# A nanobody against a UPF0033 domain: one surface, several kinds of chemistry

How do you cover a protein surface that mixes greasy side chains, polar amides and charges of both signs? Burying the greasy groups tends to pay, but any polar group buried with them needs a partner to replace the water it loses. That is the problem posed by this site on a UPF0033 domain-containing protein from a Gammaproteobacteria bacterium.

The target sequence: MLLNLPRPGFTSFSISFQTSFQTKDKSLNMKFDHQVNACGLLCPLPLLKSKRQLNRMEVGEVLMLIATDPNAEDDLKKFCGQSRHEFLHAETVDDELHIFLQKK

The starting nanobody: QVQLVESGGGSVQAGGSLRLSCAASGNTGSIYAIGWFRQAPGKEREGVAALRIITGKTYYADSVKGRFTVSLDNAKNTVYLQMNSLKPEDTALYYCAADLYRGLSYSYGEGAYDYWGQGTQVTVSA

Computed backbone of the complex, before any changes:
Amino acid sequence: MLLNLPRPGFTSFSISFQTSFQTKDKSLNMKFDHQVNACGLLCPLPLLKSKRQLNRMEVGEVLMLIATDPNAEDDLKKFCGQSRHEFLHAETVDDELHIFLQKK
Amino acid sequence: QVQLVESGGGSVQAGGSLRLSCAASGNTGSIYAIGWFRQAPGKEREGVAALRIITGKTYYADSVKGRFTVSLDNAKNTVYLQMNSLKPEDTALYYCAADLYRGLSYSYGEGAYDYWGQGTQVTVSA
């Protein structure tokens, strides 16, 4: 994923470490208050880490969970359906699944 | 509200090393990435390196790859830029910037970064 390189002058350069996802959904509001890294972890660890972080958060705060287990999205949806917490959004970014949960 | 303070700049002869620090305070849990930028006199500000805070992924401009290393000290909420094998062309005002809310890498220019430090000068003499 490469973007147009900026010209010399007062613009920044685009280089190869930019990801392919950014231009498609840049207008979306991806706000979060806390992050949890669950990359490389398999069920049930992404869920358990998310529960631990949610317990430490204030009501209304948003958690972004980063996971690589393809089952993590459904696990978190099920968890939110069985709890007060709200499943807000999920999307894939550079082979990472980003899941947004709101503490209720 | 995030505040960033750079330090560690100075003068060094070519071939030397410096380590810059970017201390973050405020709502640091929302920082997706810290980027380093530099601007030489009469030139455009350019991205140098970036670090994804929670995953530790790092990114470097081709001009500094192999010479510069970015790292994080979570306990101090501080990101470092270790600059080795410095060249006169590395002379610039160096800035750190914070990308909150999952913005773009430093390669999307300054607009992807929400908060900026005031900069620290690095001067490399021949």

Nothing here is measured: the structures are computed, and each effect on binding is a judgement drawn from the modelled interface. Residues are numbered sequentially along each chain, not by an antibody scheme.

At the start, the binder's CDR1 loop hydrogen-bonds through its backbone to the target's Gln35. In CDR2, Arg52 and Lys57 form salt bridges with the target's Glu96, and in CDR3, Arg102 pairs with the target's Glu91. Each design makes one or two replacements in the best design so far and is compared with it.

## Facing the target's strands

What does Y32H do in CDR1? It reduces predicted binding. The binder's Tyr32 rests on the target's Phe32, Met64 and His98, and with histidine the model cannot place the nanobody reliably. A smaller, more polar ring probably covers this largely nonpolar patch less well.

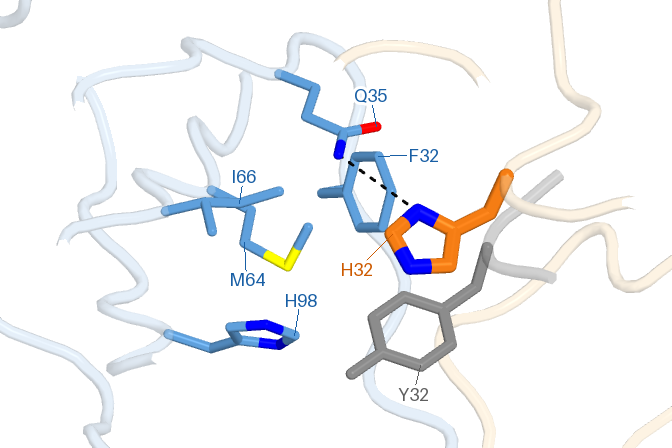
Y32H near the target's Phe32, Met64 and His98, with the old side chain gray, the new one orange and target residues blue. The close-ups each come from a single predicted structure, whose polar contacts are dashed; the text follows the consensus of the predictions, so the two can differ.

How about T55V in CDR2? Predicted binding improves. The binder's Thr55 only grazes the target's Asn37, Ile66 and Glu96, whereas valine packs against Ile66. Trading a hydroxyl for a methyl keeps the shape and plausibly suits that greasy neighbour. The pose also shifts, and the binder's Lys57 gains a salt bridge to the target's Asp95. T55V is carried forward.

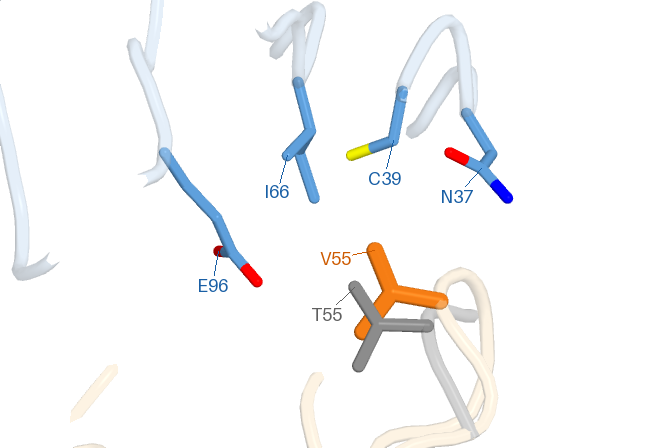
T55V beside the target's Asn37, Ile66 and Glu96.

What happens with R102W in CDR3? Predicted binding is sharply reduced. The binder's Arg102 forms a salt bridge with the target's Glu91, hydrogen-bonds to His98 and lies against Phe100. Tryptophan offers plenty of surface but no positive charge, and no dependable pose emerges.

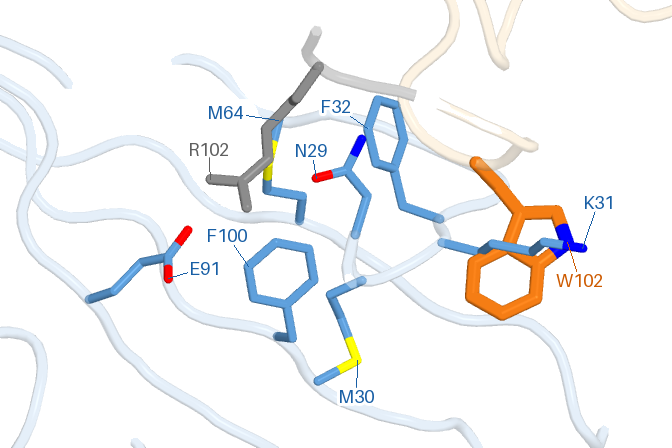
R102W among the target's Phe32, Met64, Glu91 and Phe100.

And Y32I together with Y101G? The pair greatly reduces predicted binding, leaving the complex uncertain. Two binder rings go at once: Tyr32 from the target's Phe32, Met64 and His98, and CDR3's Tyr101 from the target's Lys31. Either loss could be responsible.

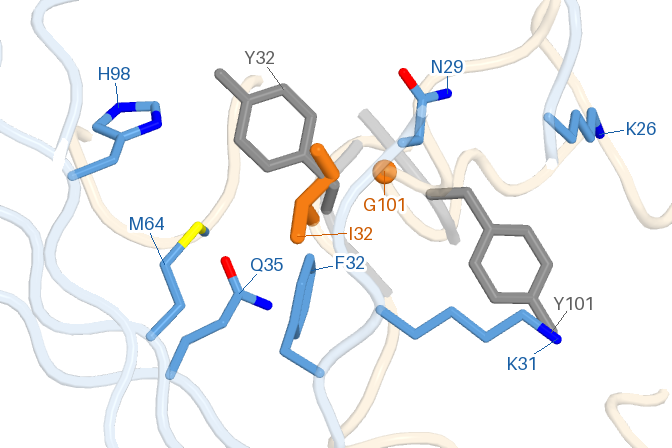
Y32I and Y101G with the target's Lys31, Phe32, Met64 and His98.

## Side chains of CDR2 and CDR3

Does Y106L make a difference in CDR3? Predicted binding is essentially unchanged. The binder's Tyr106 touches the target's Pro8 and Val93, while leucine finds no lasting partner. The nanobody shifts and its Arg102 adds packing against the target's Glu91, so the tyrosine's contacts seem dispensable at this stage. Tyr106 stays.

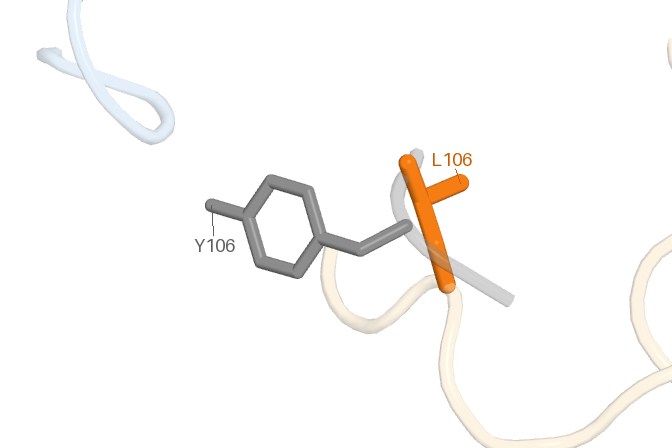
Y106L, with no target residue close enough to be drawn.

What comes of I54V, one carbon less in CDR2? This design improves predicted binding. Like isoleucine, valine packs on the target's Gln35 and Asn37, though the pose moves and a backbone hydrogen bond to Asn37 disappears. The contacts do not explain the gain; perhaps the shorter side chain simply fits more easily. Val54 joins Val55 in the best design so far.

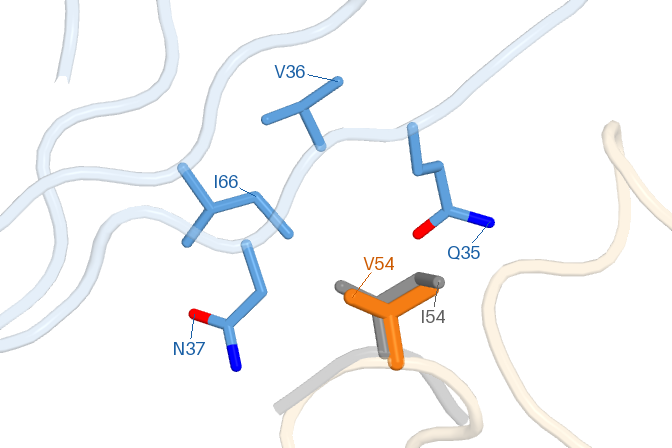
I54V next to the target's Gln35 and Asn37.

How does Y101I fare in CDR3? Predicted binding is heavily reduced. The binder's Tyr101 now leans on the target's Lys31 and Phe32, and isoleucine yields no trustworthy arrangement. Its branch next to the backbone may sit awkwardly against this target loop.

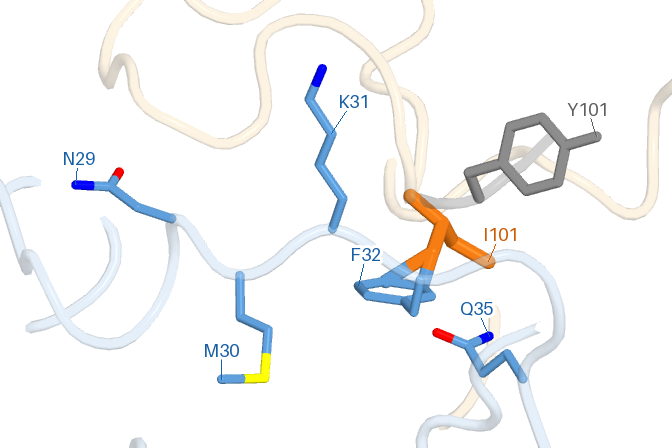
Y101I near the target's Asn29, Lys31 and Phe32.

What about R102F? It brings a large reduction in predicted binding, and the model cannot settle on a pose. Phenylalanine could in principle pack on the target's Phe100, but it can replace neither arginine's salt bridge to Glu91 nor its hydrogen bond to His98. Taken with the tryptophan result, this suggests that packing alone is not enough here.

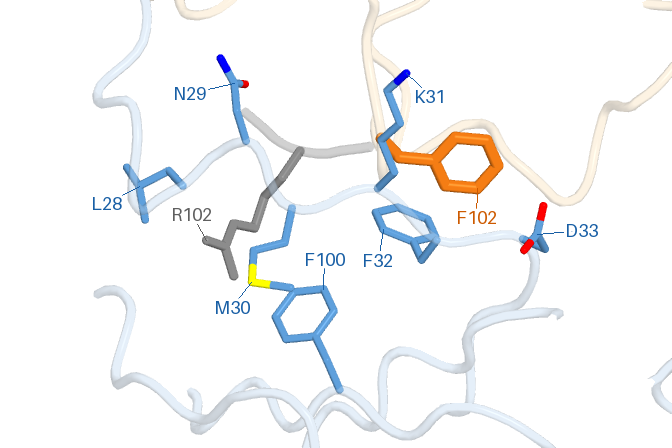
R102F with the target's Asn29, Phe32 and Phe100.

What follows from V54L in CDR2 plus E110I in CDR3? Predicted binding is much reduced, with no reliable complex. The binder's Val54 sits against the target's Gln35 and Asn37, where leucine might crowd. Its Glu110 has no regular target partner but could matter to the loop's shape, so the cause stays open.

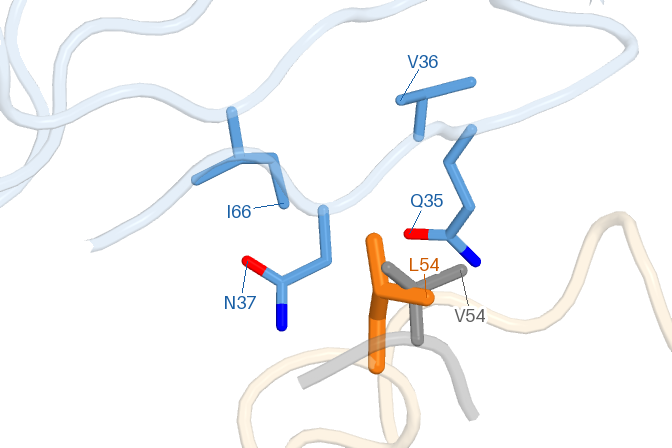
V54L beside the target's Gln35, Asn37 and Ile66.

## Around Met64, Ile66 and the base of CDR3

What does a positive charge do in Y32R? It strongly reduces predicted binding. The binder's Tyr32 lies on the target's Met64 and His98, and arginine gives no credible pose. Although the target's Glu96 is nearby, a flexible charged chain seems a poor substitute for a broad ring.

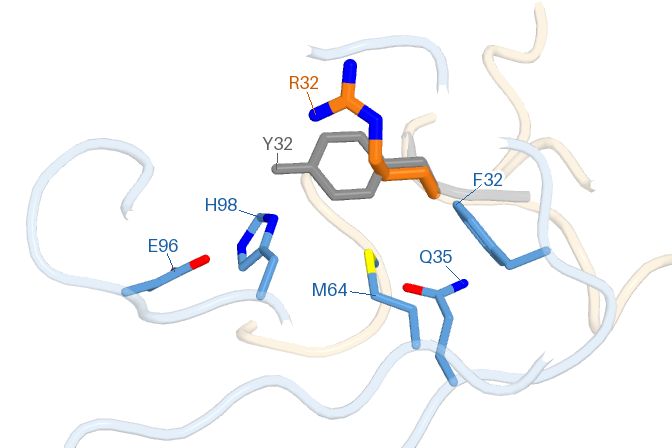
Y32R near the target's Met64, Glu96 and His98.

And a positive charge in CDR2, with V55K? Predicted binding is reduced by a wide margin. The binder's Val55 packs on the target's Ile66, and with lysine the placement becomes doubtful. Both this result and the earlier gain over threonine point to a spot that prefers a compact, nonpolar group.

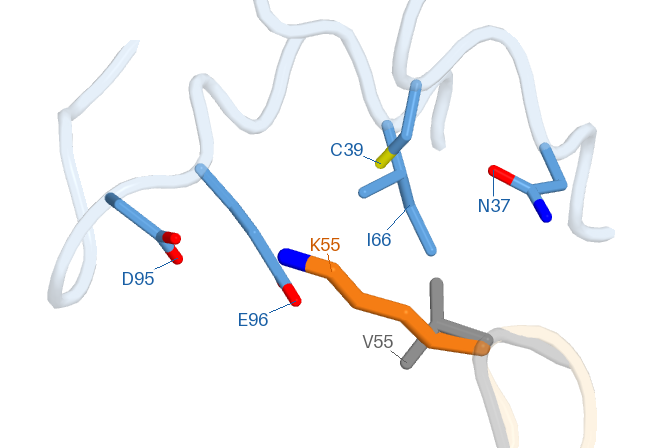
V55K with the target's Ile66, Asp95 and Glu96.

What is the effect of L100G, early in CDR3? Predicted binding is reduced, although neither residue holds a steady contact with the target. The pose shifts, and the binder loses three interactions: Arg102's salt bridge to the target's Glu91, Ser30's hydrogen bond to the backbone of Phe32, and Tyr101's packing on Lys31. New contacts with the target's Thr23, Lys26 and Asn37 apparently do not compensate. Leucine may brace the loop so that its neighbours reach their partners.

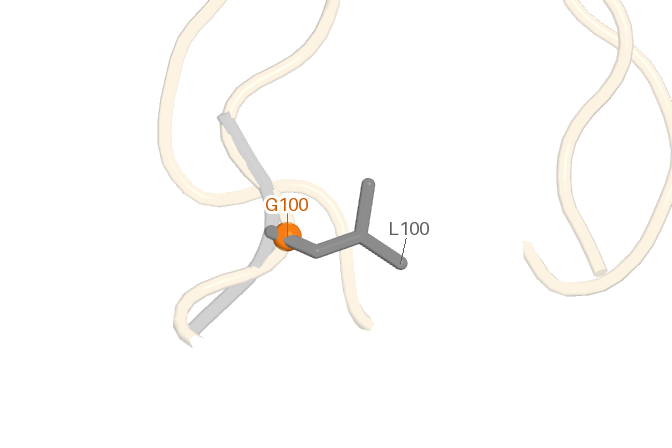
L100G, with no target residue near enough to appear.

## CDR1 along the target's Gln35

How do G29T and I31L work out together? They leave predicted binding about the same. Both binder positions keep their backbone hydrogen bonds to the target's Gln35 as the pose adjusts, and threonine adds one to the backbone of Asp33. Bonds made by the main chain can survive a modest change of side chain. Neither replacement is kept.

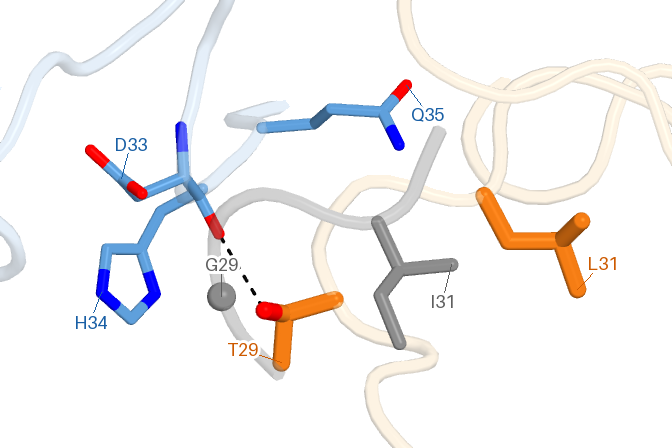
G29T and I31L along the target's Asp33, His34 and Gln35.

What about I31E combined with R102N? Predicted binding is severely reduced, and the nanobody has no clear resting place. Glutamate puts a charge where the binder's backbone meets the target's Gln35, while asparagine lacks the charge and reach that arginine brings to the target's Glu91. The second change echoes earlier losses at position 102, but the two effects cannot be separated.

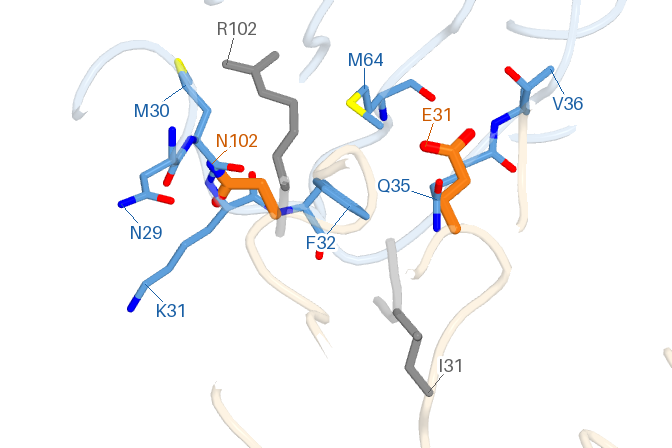
I31E and R102N with the target's Phe32, Gln35 and Met64.

And two rings in CDR1, G29W and I31H? This design also reduces predicted binding greatly. The binder's Gly29 and Ile31 both hydrogen-bond to the target's Gln35, and the variant has no convincing pose. Since threonine and leucine are tolerated, one or both rings may be too bulky for the backbones to approach.

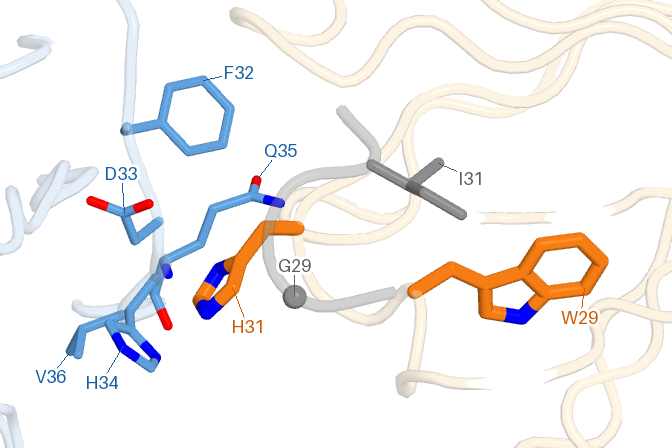
G29W and I31H beside the target's Asp33, His34 and Gln35.

What happens when Y32S is paired with A112Y in CDR3? A steep reduction in predicted binding follows, with the complex left undefined. Serine removes the ring that covers the target's Met64 and His98, and tyrosine adds bulk where the binder's Ala112 makes no consistent contact. Losing Tyr32 is a likely cause, given the single replacements there, but A112Y may contribute.

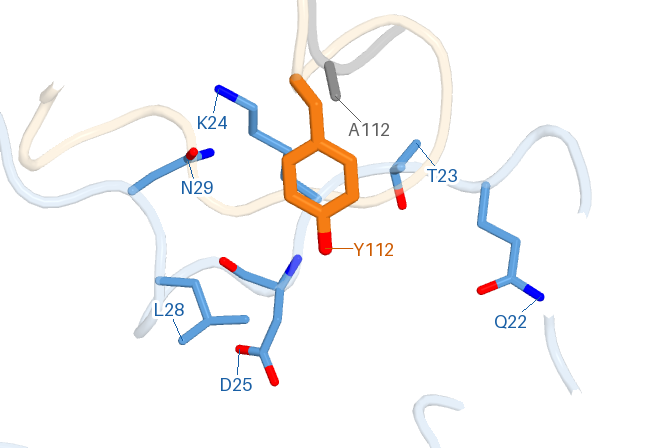
A112Y near the target's Thr23, Lys24 and Asp25.

## CDR3 beside the target's Asn29 and Lys24

What do Y101S and S107G do together? Predicted binding is greatly improved. The binder's Tyr101 packs on the target's Lys31 and Phe32, while Ser101 instead makes a backbone hydrogen bond to Asn29. Position 107 has no stable target contact before or after. In the shifted pose, the binder's Arg102 also hydrogen-bonds to the target's Asn29 and packs on Phe32, and its Tyr106 hydrogen-bonds to Glu91.

A small, polar serine may let CDR3 settle in a way that neither tyrosine nor isoleucine allows, and glycine may ease a bend. Neither is tested alone, so the credit belongs to the pair, and both are carried forward.

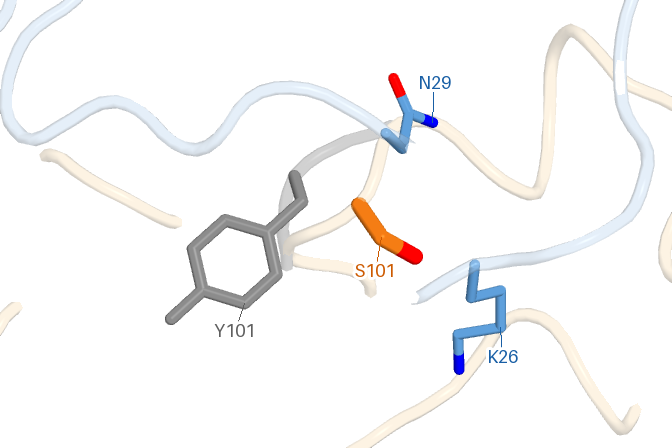
Y101S next to the target's Lys26 and Asn29.

Does G107E alter the picture? Predicted binding is effectively unchanged. Glutamate, like glycine, keeps no regular contact with the target, though the pose moves and the binder's Tyr106 comes to lie on the target's Lys24. The position appears tolerant, which hints that glycine's flexibility is not essential. Gly107 remains.

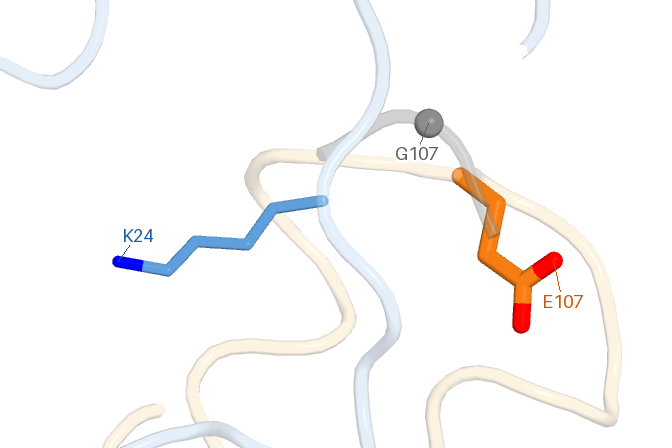
G107E near the target's Lys24.

## The whole interface

The best design overall carries I54V, T55V, Y101S and S107G. Its predicted binding is greatly improved over the start, and its interface is modelled with confidence.

Its sequence: QVQLVESGGGSVQAGGSLRLSCAASGNTGSIYAIGWFRQAPGKEREGVAALRIVVGKTYYADSVKGRFTVSLDNAKNTVYLQMNSLKPEDTALYYCAADLSRGLSYGYGEGAYDYWGQGTQVTVSA

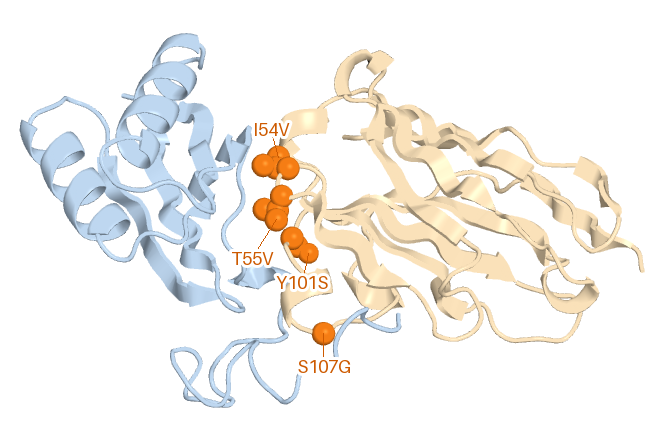
The final complex, with the target pale blue, the binder pale orange and side chains that differ from the start as orange spheres.

In CDR1, the predictions favor tyrosine at binder position 32, covering the target's Phe32, Met64 and His98. Positions 29 and 31 need to keep their backbone hydrogen bonds to the target's Gln35, and they accept threonine and leucine as a pair.

In CDR2, they favor small, branched, nonpolar side chains: Val54 against the target's Gln35 and Asn37, and Val55 against Ile66. The binder's Arg52 and Lys57 pair with the target's Glu96, though neither is varied.

In CDR3, they favor arginine at 102, which combines a salt bridge to the target's Glu91, hydrogen bonds to Asn29 and His98, and packing on Phe32, Met64 and Phe100. Serine at 101, introduced with Gly107, accompanies that network, and Leu100 seems to support the loop. The binder's Tyr108, Gly111 and Asp114 also meet the target's Lys26, but their importance is untested.

The predictions argue against giving up Tyr32 or Arg102, and against lysine at 55, glycine at 100, isoleucine at 101 and paired rings at 29 and 31. On this target, the gains come with side chains of similar or smaller size, while the binder's central tyrosine and arginine stay in place.